Interviewer: A phenylalanine sits between a lysine and an arginine on one strand of this site. The target is a C2 domain-containing protein from Pterygota, possibly just one domain of it: MTRKNWLTLRCIQFTMWSPTHVLVTVHRARNLIAKGKNGTNDAFVTIGLGKSKFRTSVKYNSSDIVEWHEECELPIPKQGNTAQIVLTALHRSSVGIADEFLGMVSILLSDLDFYERPKNRWYKLENKPGKDNNKVRGELEVKVAFSVVALDDAAKKEKHKASLGQLSHMAHSVGEFVT

The starting design is a 67-residue minibinder: MSEEEEAVEAFLEFRDVLAKEYGIPPSNVSLTFLGGDYEIEAFDKNGKEKAEFTVEEAEEFLKEVSQ

Here is the predicted structure of the unmutated complex.
């Protein structure tokens, strides 16, 4: 192997090193507003980025610290420089049918340094956008990491997309029809 | 029957249709009130969202199916 071969490999790695996804790990919550009986919550978190959304498991009868340690992978939207990870803490209501809002936080992707090692960080939960933030709603411990798609996966996804494109014309399919 | 009870029954009917369509438990269909509107969301066993509807979209879907 000559010196030129090493430089070529480094150039390929540099040009291929582009984040395509984020890995979001929701570790814990603390000091959540209680919406359940006896100062407890049946707590879970939704994680959204662009059109993708994930939900953690529900942790029943939680009071002080809630622990999930659950990870999801979300594609970065094409306009990723303004994209935000939206995390919403909710209580699964046993009395009504609607889940109850505990708090939320948005993490702007442009505020993250993908050259640094990902770290667990506590984020302050706030009210819904456009609402007063006069109440303490607790905090979420979250880790955000960037990931990349290999060339082989990209070629495989191209072939898979062509097949799905034919199926996406099914107007009766709920949540998968093109709107 | 009250308007609230009718709304609950309509949601439960839609939830059951979605659960069958996606092969998920009905409890994995959530109704939440965010951003000034209700949203209906279906999650698979791994927590990934498979479908999302406004109440208006859900009502329209049920009307089309019942015709």
């Amino acid at each position: 192997m000559t010196r030129k071969n090493w430089l070529t490999l480094r150039c390929i790695q540099f040009t291929m090193w582009s984040p395509t996804h984020v890995l979001v790990t929701v570790h814990r919550a603390r000091n959540l507003i209680a919406k359940g009986k006896n100062g407890t919550n049946d707590a879970f978190v939704t994680i959204g980025l662009g059109k993708s959304k994930f939900r953690t498991s529900v942790k029943y009868n939680s009071s002080d610290i809630v622990e999930w340690h659950e990870e999801c992978e979300l594609p970065i939207p094409k306009q990723g420089n303004t994209a935000q990870i939206v995390l919403t803490a909710l209580h699964r209501s046993s009395v009504g049918i609607a889940d109850e809002f505990l708090g939320m936080v948005s993490i702007l992707l442009s505020d993250l340094d993908f050259y640094e090692r990902p770290k667990n960080r506590w984020y302050k939960l706030e009210n819904k956008p456009g609402k007063d933030n006069n109440k303490v709603r607790g905090e979420l411990e979250v880790k955000v990491a960037f990931s990349v798609v290999a060339l082989d996966d990209a070629a495989k996804k191209e072939k898979h997309k062509a097949s799905l494109g034919q199926l996406s014309h099914m107007a009766h399919s709920v949540g998968e029809f093109v709107t | 029957m009250s308007e609230e009870e009718e709304a609950v029954e309509a949601f439960l009917e839609f939830r059951d249709v979605l659960a069958k369509e996606y092969g998920i438990p009905p409890s994995n269909v959530s109704l939440t009130f965010l951003g000034g509107d209700y949203e209906i969301e279906a999650f698979d066993k791994n927590g990934k969202e498979k479908a999302e509807f406004t109440v208006e979209e859900a009502e329209e879907f049920l009307k089309e199916v019942s015709q």

What are we looking at?

Designer: That is the target's F54, flanked by K53 and R55. Every structure and binding outcome here is computed, not measured. Each step makes substitutions in the parent, the best binder so far.

Interviewer: What happens with E41D, E49D and F61L?

Designer: The variant is predicted to bind worse. In the parent, strand residue E41 and loop residue E49 engage target K53, while helical F61 touches target V174. No reliable pose emerges afterwards. Shorter acids may reach the lysine poorly, but the three effects can't be separated.

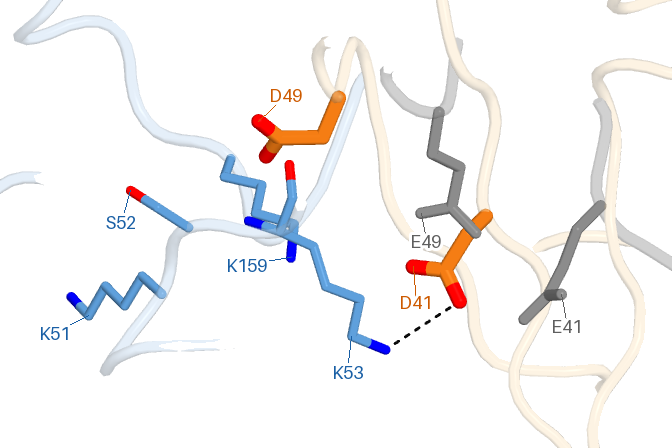
E49D and E41D near target K53, with old side chains gray, new ones orange and target residues blue. In every panel, a dashed line is a polar contact in that particular model; the text follows the consensus of the predictions, so the two can differ.

Interviewer: And K48Y, in a loop?

Designer: It scores far above the parent and replaces it. The lysine lay against target F54. In a different pose, tyrosine contacts both F54 and C72 and hydrogen-bonds to the target's E73 backbone. A ring with a polar tip seems to suit this patch.

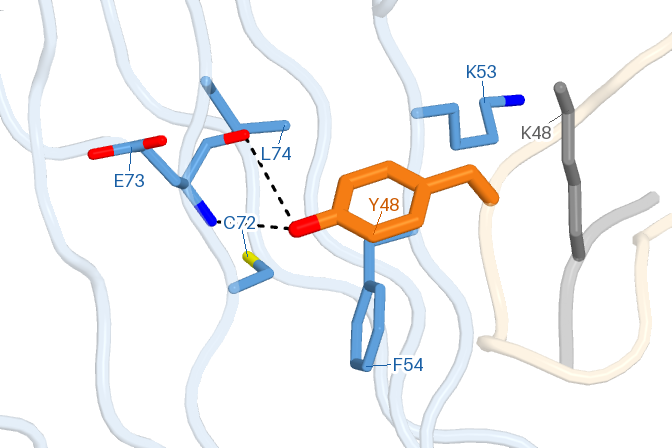
K48Y with target F54, C72 and E73.

Interviewer: How about Y38F with G47R?

Designer: Far less likely to bind, by the model. The parent's strand residue Y38 rests on target A98, and loop residue G47 pairs backbones with target R55. The variant has no dependable pose to show which change matters.

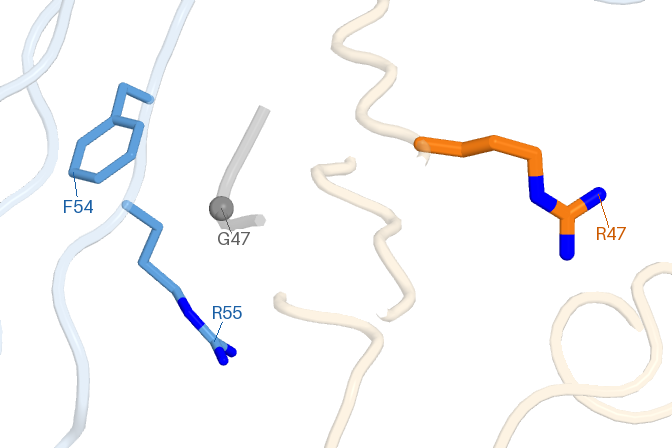
G47R, laid onto the parent's pose, beside target F54 and R55.

Interviewer: What do V17A, E41V and Y48K do?

Designer: They score far below the parent, with no trustworthy pose. Helical V17 touched target M170, E41 formed a salt bridge with target K53, and Y48 covered target F54. Undoing the helpful tyrosine probably contributes, though the other changes may too.

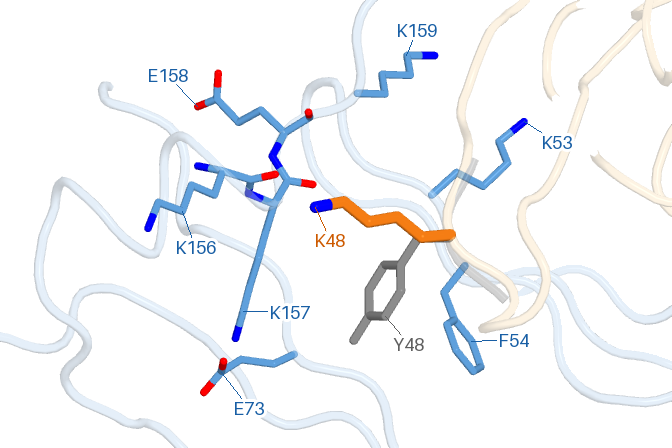
Y48K, laid onto the parent's pose, near target F54 and E73.

Interviewer: What about G35E and V65I?

Designer: They score about level, so the parent stays. Loop position 35 makes no lasting contact as either residue. In the second helix, isoleucine meets target A171 just as valine did.

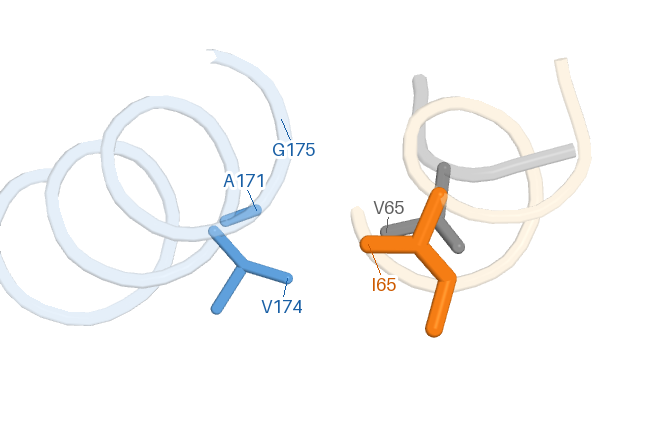
V65I near target A171 and V174.

Interviewer: What does G47M do?

Designer: It is predicted to bind far worse. Methionine keeps the backbone bond to target R55 and adds contact with R55 and F54. Elsewhere, however, the binder's helices lose contact with target L167, M170 and A171, which may outweigh the local gain.

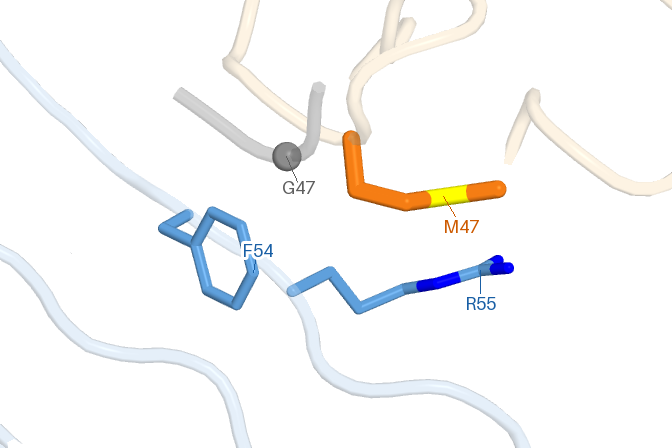
G47M beside target F54 and R55.

Interviewer: And L34F, on the first strand?

Designer: That scores far below the parent. Leucine nestles against target F101 and K128; phenylalanine keeps both and also reaches T88. New hydrogen bonds appear elsewhere, but binder F61 leaves target A171. I infer that a ring here disturbs the wider fit.

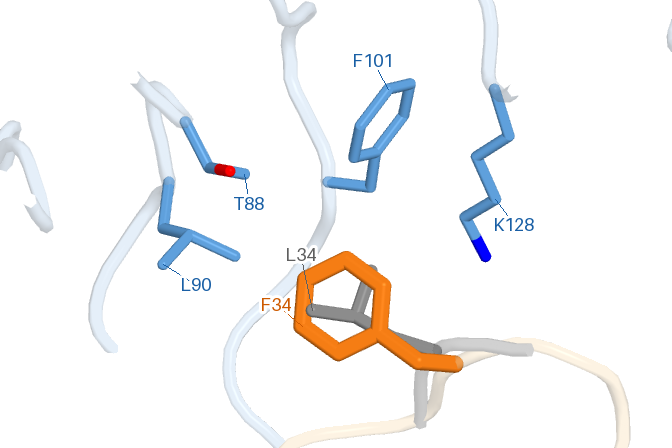
L34F among target T88, F101 and K128.

Interviewer: How do R15M, L31N and Y48F fare?

Designer: The model makes binding far less likely, and the pose shifts. Helix position 15 goes from no stable contact to grazing target I97. On the strand, N31 keeps leucine's contacts with target A98 and D99 and adds a hydrogen bond to I97's backbone. F48 still meets target F54 and C72 but lacks the hydroxyl that bonded to E73, one plausible cost among several.

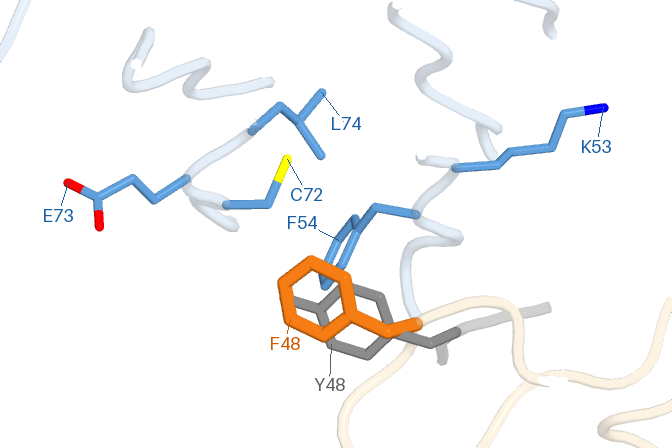
Y48F with target F54, C72 and E73.

Interviewer: What about G47R with K50L?

Designer: Predicted binding is essentially unchanged, and neither is kept. Arginine preserves glycine's backbone bond, lies along target F54 through S57 and forms a salt bridge with target E70. Strand position 50 only brushes the target either way. So position 47 can hold a large residue in this combination, perhaps because the charge finds a partner.

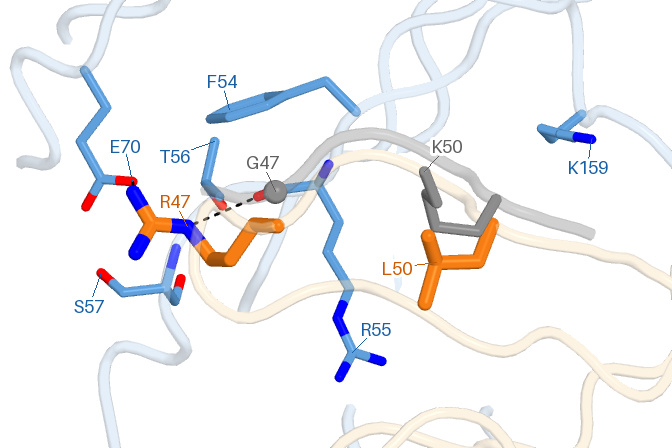
G47R and K50L with target R55, E70 and K159.

Interviewer: And G47W?

Designer: It scores far below the parent. Like methionine, tryptophan touches target F54 and R55 and retains the backbone bond. The pose moves, gaining contact with target I97 but losing contacts with L167 and M170. Hydrophobic bulk here seems to unseat the binder elsewhere.

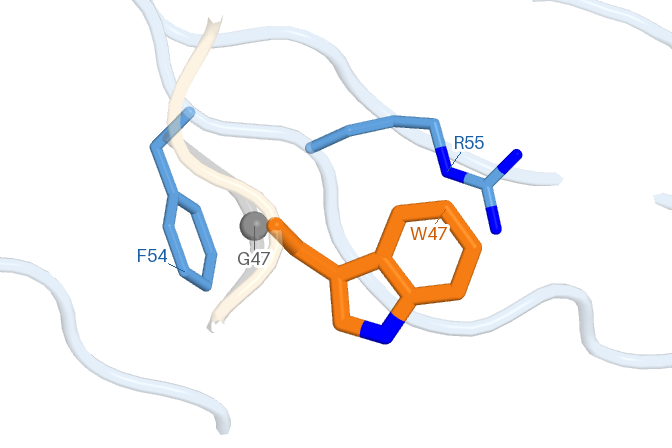
G47W beside target F54 and R55.

Interviewer: What does L12M do in the first helix?

Designer: It is predicted to bind worse. Leucine only skimmed target G96, and methionine has no consistent partner. The pose shifts and contacts with target K159, A162 and L167 go, but the local contacts don't explain why.

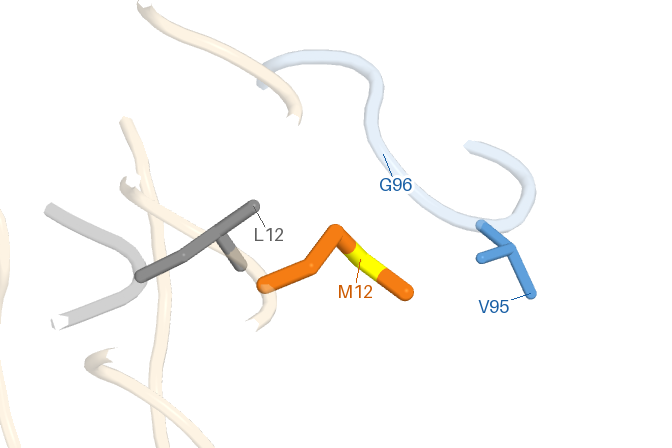
L12M near target V95 and G96.

Interviewer: How about L34Y with F53W?

Designer: The pair scores below the parent, in a shifted pose. Tyrosine trades leucine's packing against target F101 and K128 for T88 and L90, with a backbone bond to K128. On the binder's third strand, tryptophan exchanges target A162 and L167 for L164. Either enlargement could be responsible.

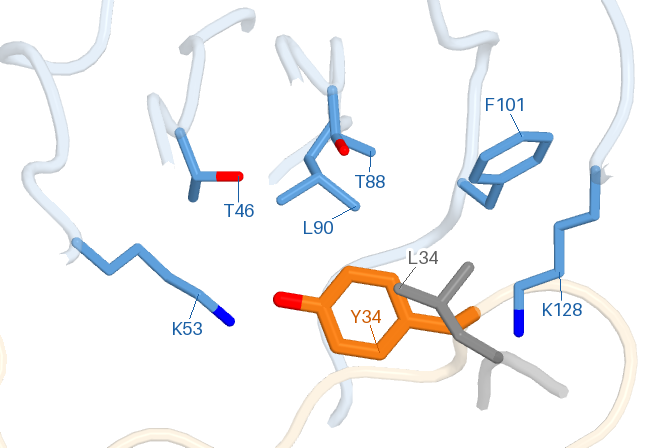
L34Y among target T88, L90, F101 and K128.

Interviewer: And E21L, in the first helix?

Designer: It scores about the same and isn't carried forward. Glutamate touched target M170, whereas leucine also reaches L167, A171 and V174. The chemistry suits that hydrophobic surface, yet the extra contact brings no predicted benefit.

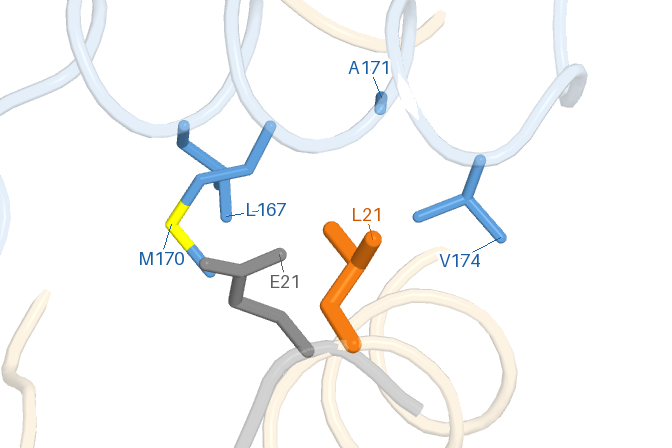
E21L against target L167, M170, A171 and V174.

Interviewer: What happens with F33D and G35E?

Designer: This variant is more likely to bind, by the model, and becomes the parent. On the first strand, F33's backbone bonded to target K128, while D33 pairs backbones with target D99. Where glycine had no partner, E35 lies against target F101 and K128 and forms a salt bridge with R137. G35E made no lasting contact alongside V65I, so D33 may help position it.

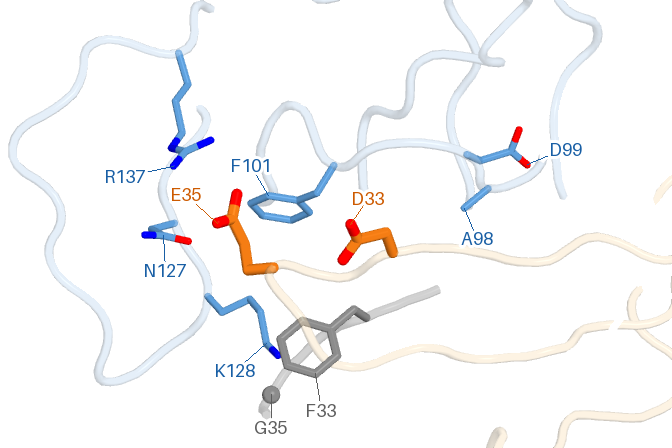
F33D and G35E with target D99, F101, K128 and R137.

Interviewer: What about T32V, F43Y and K50L?

Designer: Together they are predicted to bind better, and all are kept. On the strands, valine inherits threonine's contact with target L90, tyrosine lies against target R55 as phenylalanine did, and position 50 loses a faint touch on target H160. Valine may suit the nonpolar L90 better, but the contacts single out no cause.

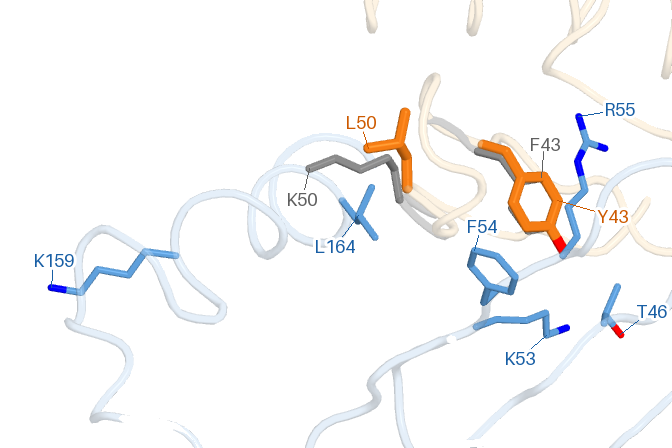
F43Y and K50L near target K53, R55 and K159.

Interviewer: And F11Y with E49L?

Designer: They score on a par with the parent, which stays. Either ring at helix position 11 meets target I97. L49 gives up the salt bridge to target K53 but keeps the backbone bond and packing, suggesting that this charge is dispensable here.

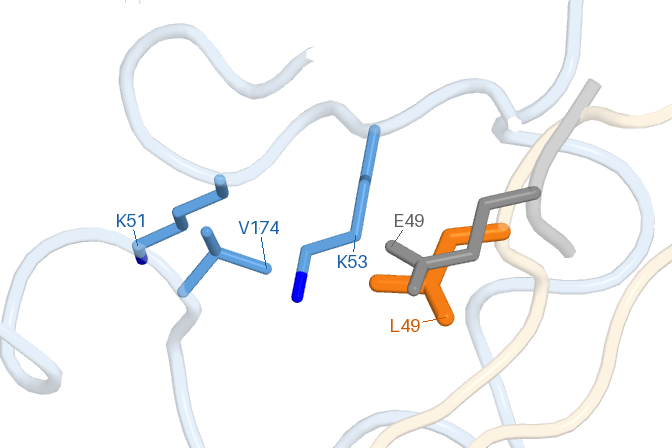
E49L beside target K51 and K53.

Interviewer: How do L31F and F53K fare?

Designer: They are predicted to bind worse. F31 keeps leucine's contacts with target A98 and D99 and adds I97. Lysine at binder position 53 loses the ring's contact with target L167, and binder F61 parts from target A171. A charge probably suits that hydrophobic surface poorly, though neither substitution is isolated.

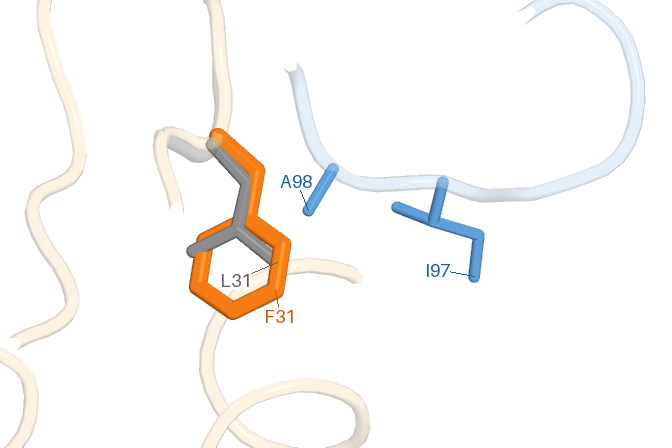
L31F beside target I97 and A98.

Interviewer: Which design comes out best?

Designer: The one carrying T32V, F33D, G35E, F43Y, K48Y and K50L. It scores far above the start, with a confidently predicted interface: MSEEEEAVEAFLEFRDVLAKEYGIPPSNVSLVDLEGDYEIEAYDKNGYELAEFTVEEAEEFLKEVSQ

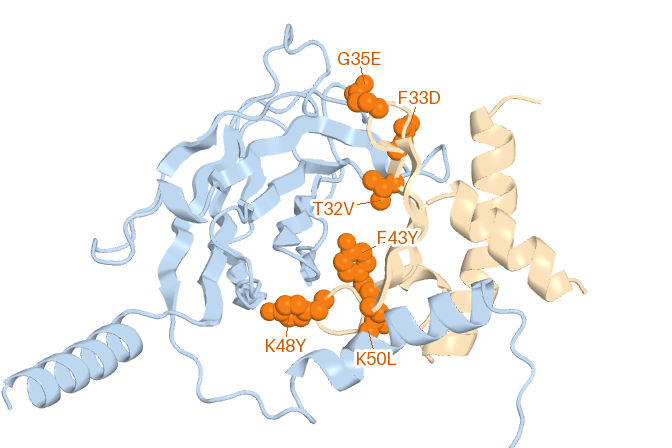
The final complex, with the target pale blue, the binder pale orange and side chains that differ from the start as orange spheres.

Interviewer: So what does this target want from a binder?

Designer: The predictions favor backbone pairing in two places: binder positions 47 and 49 with target R55 and K53, and 31 and 33 with target D99 and F101. The clearest side-chain preference is tyrosine at 48, covering target F54 and C72 and bonding to E73.

Around those, the favored design has aspartate at 33 together with glutamate at 35, which faces target R137, and acids such as E41 near target K53. Its hydrophobic residues meet hydrophobic partners: binder F11, V32, F53 and F61 against target I97, L90, L167 and A171, respectively.

The predictions also favor keeping leucine at 12 and 34, and avoiding rings at 34 and bulky hydrophobic residues at 47. A side chain that gains local contacts can still lower predicted binding when the binder loses touch with the target's helix.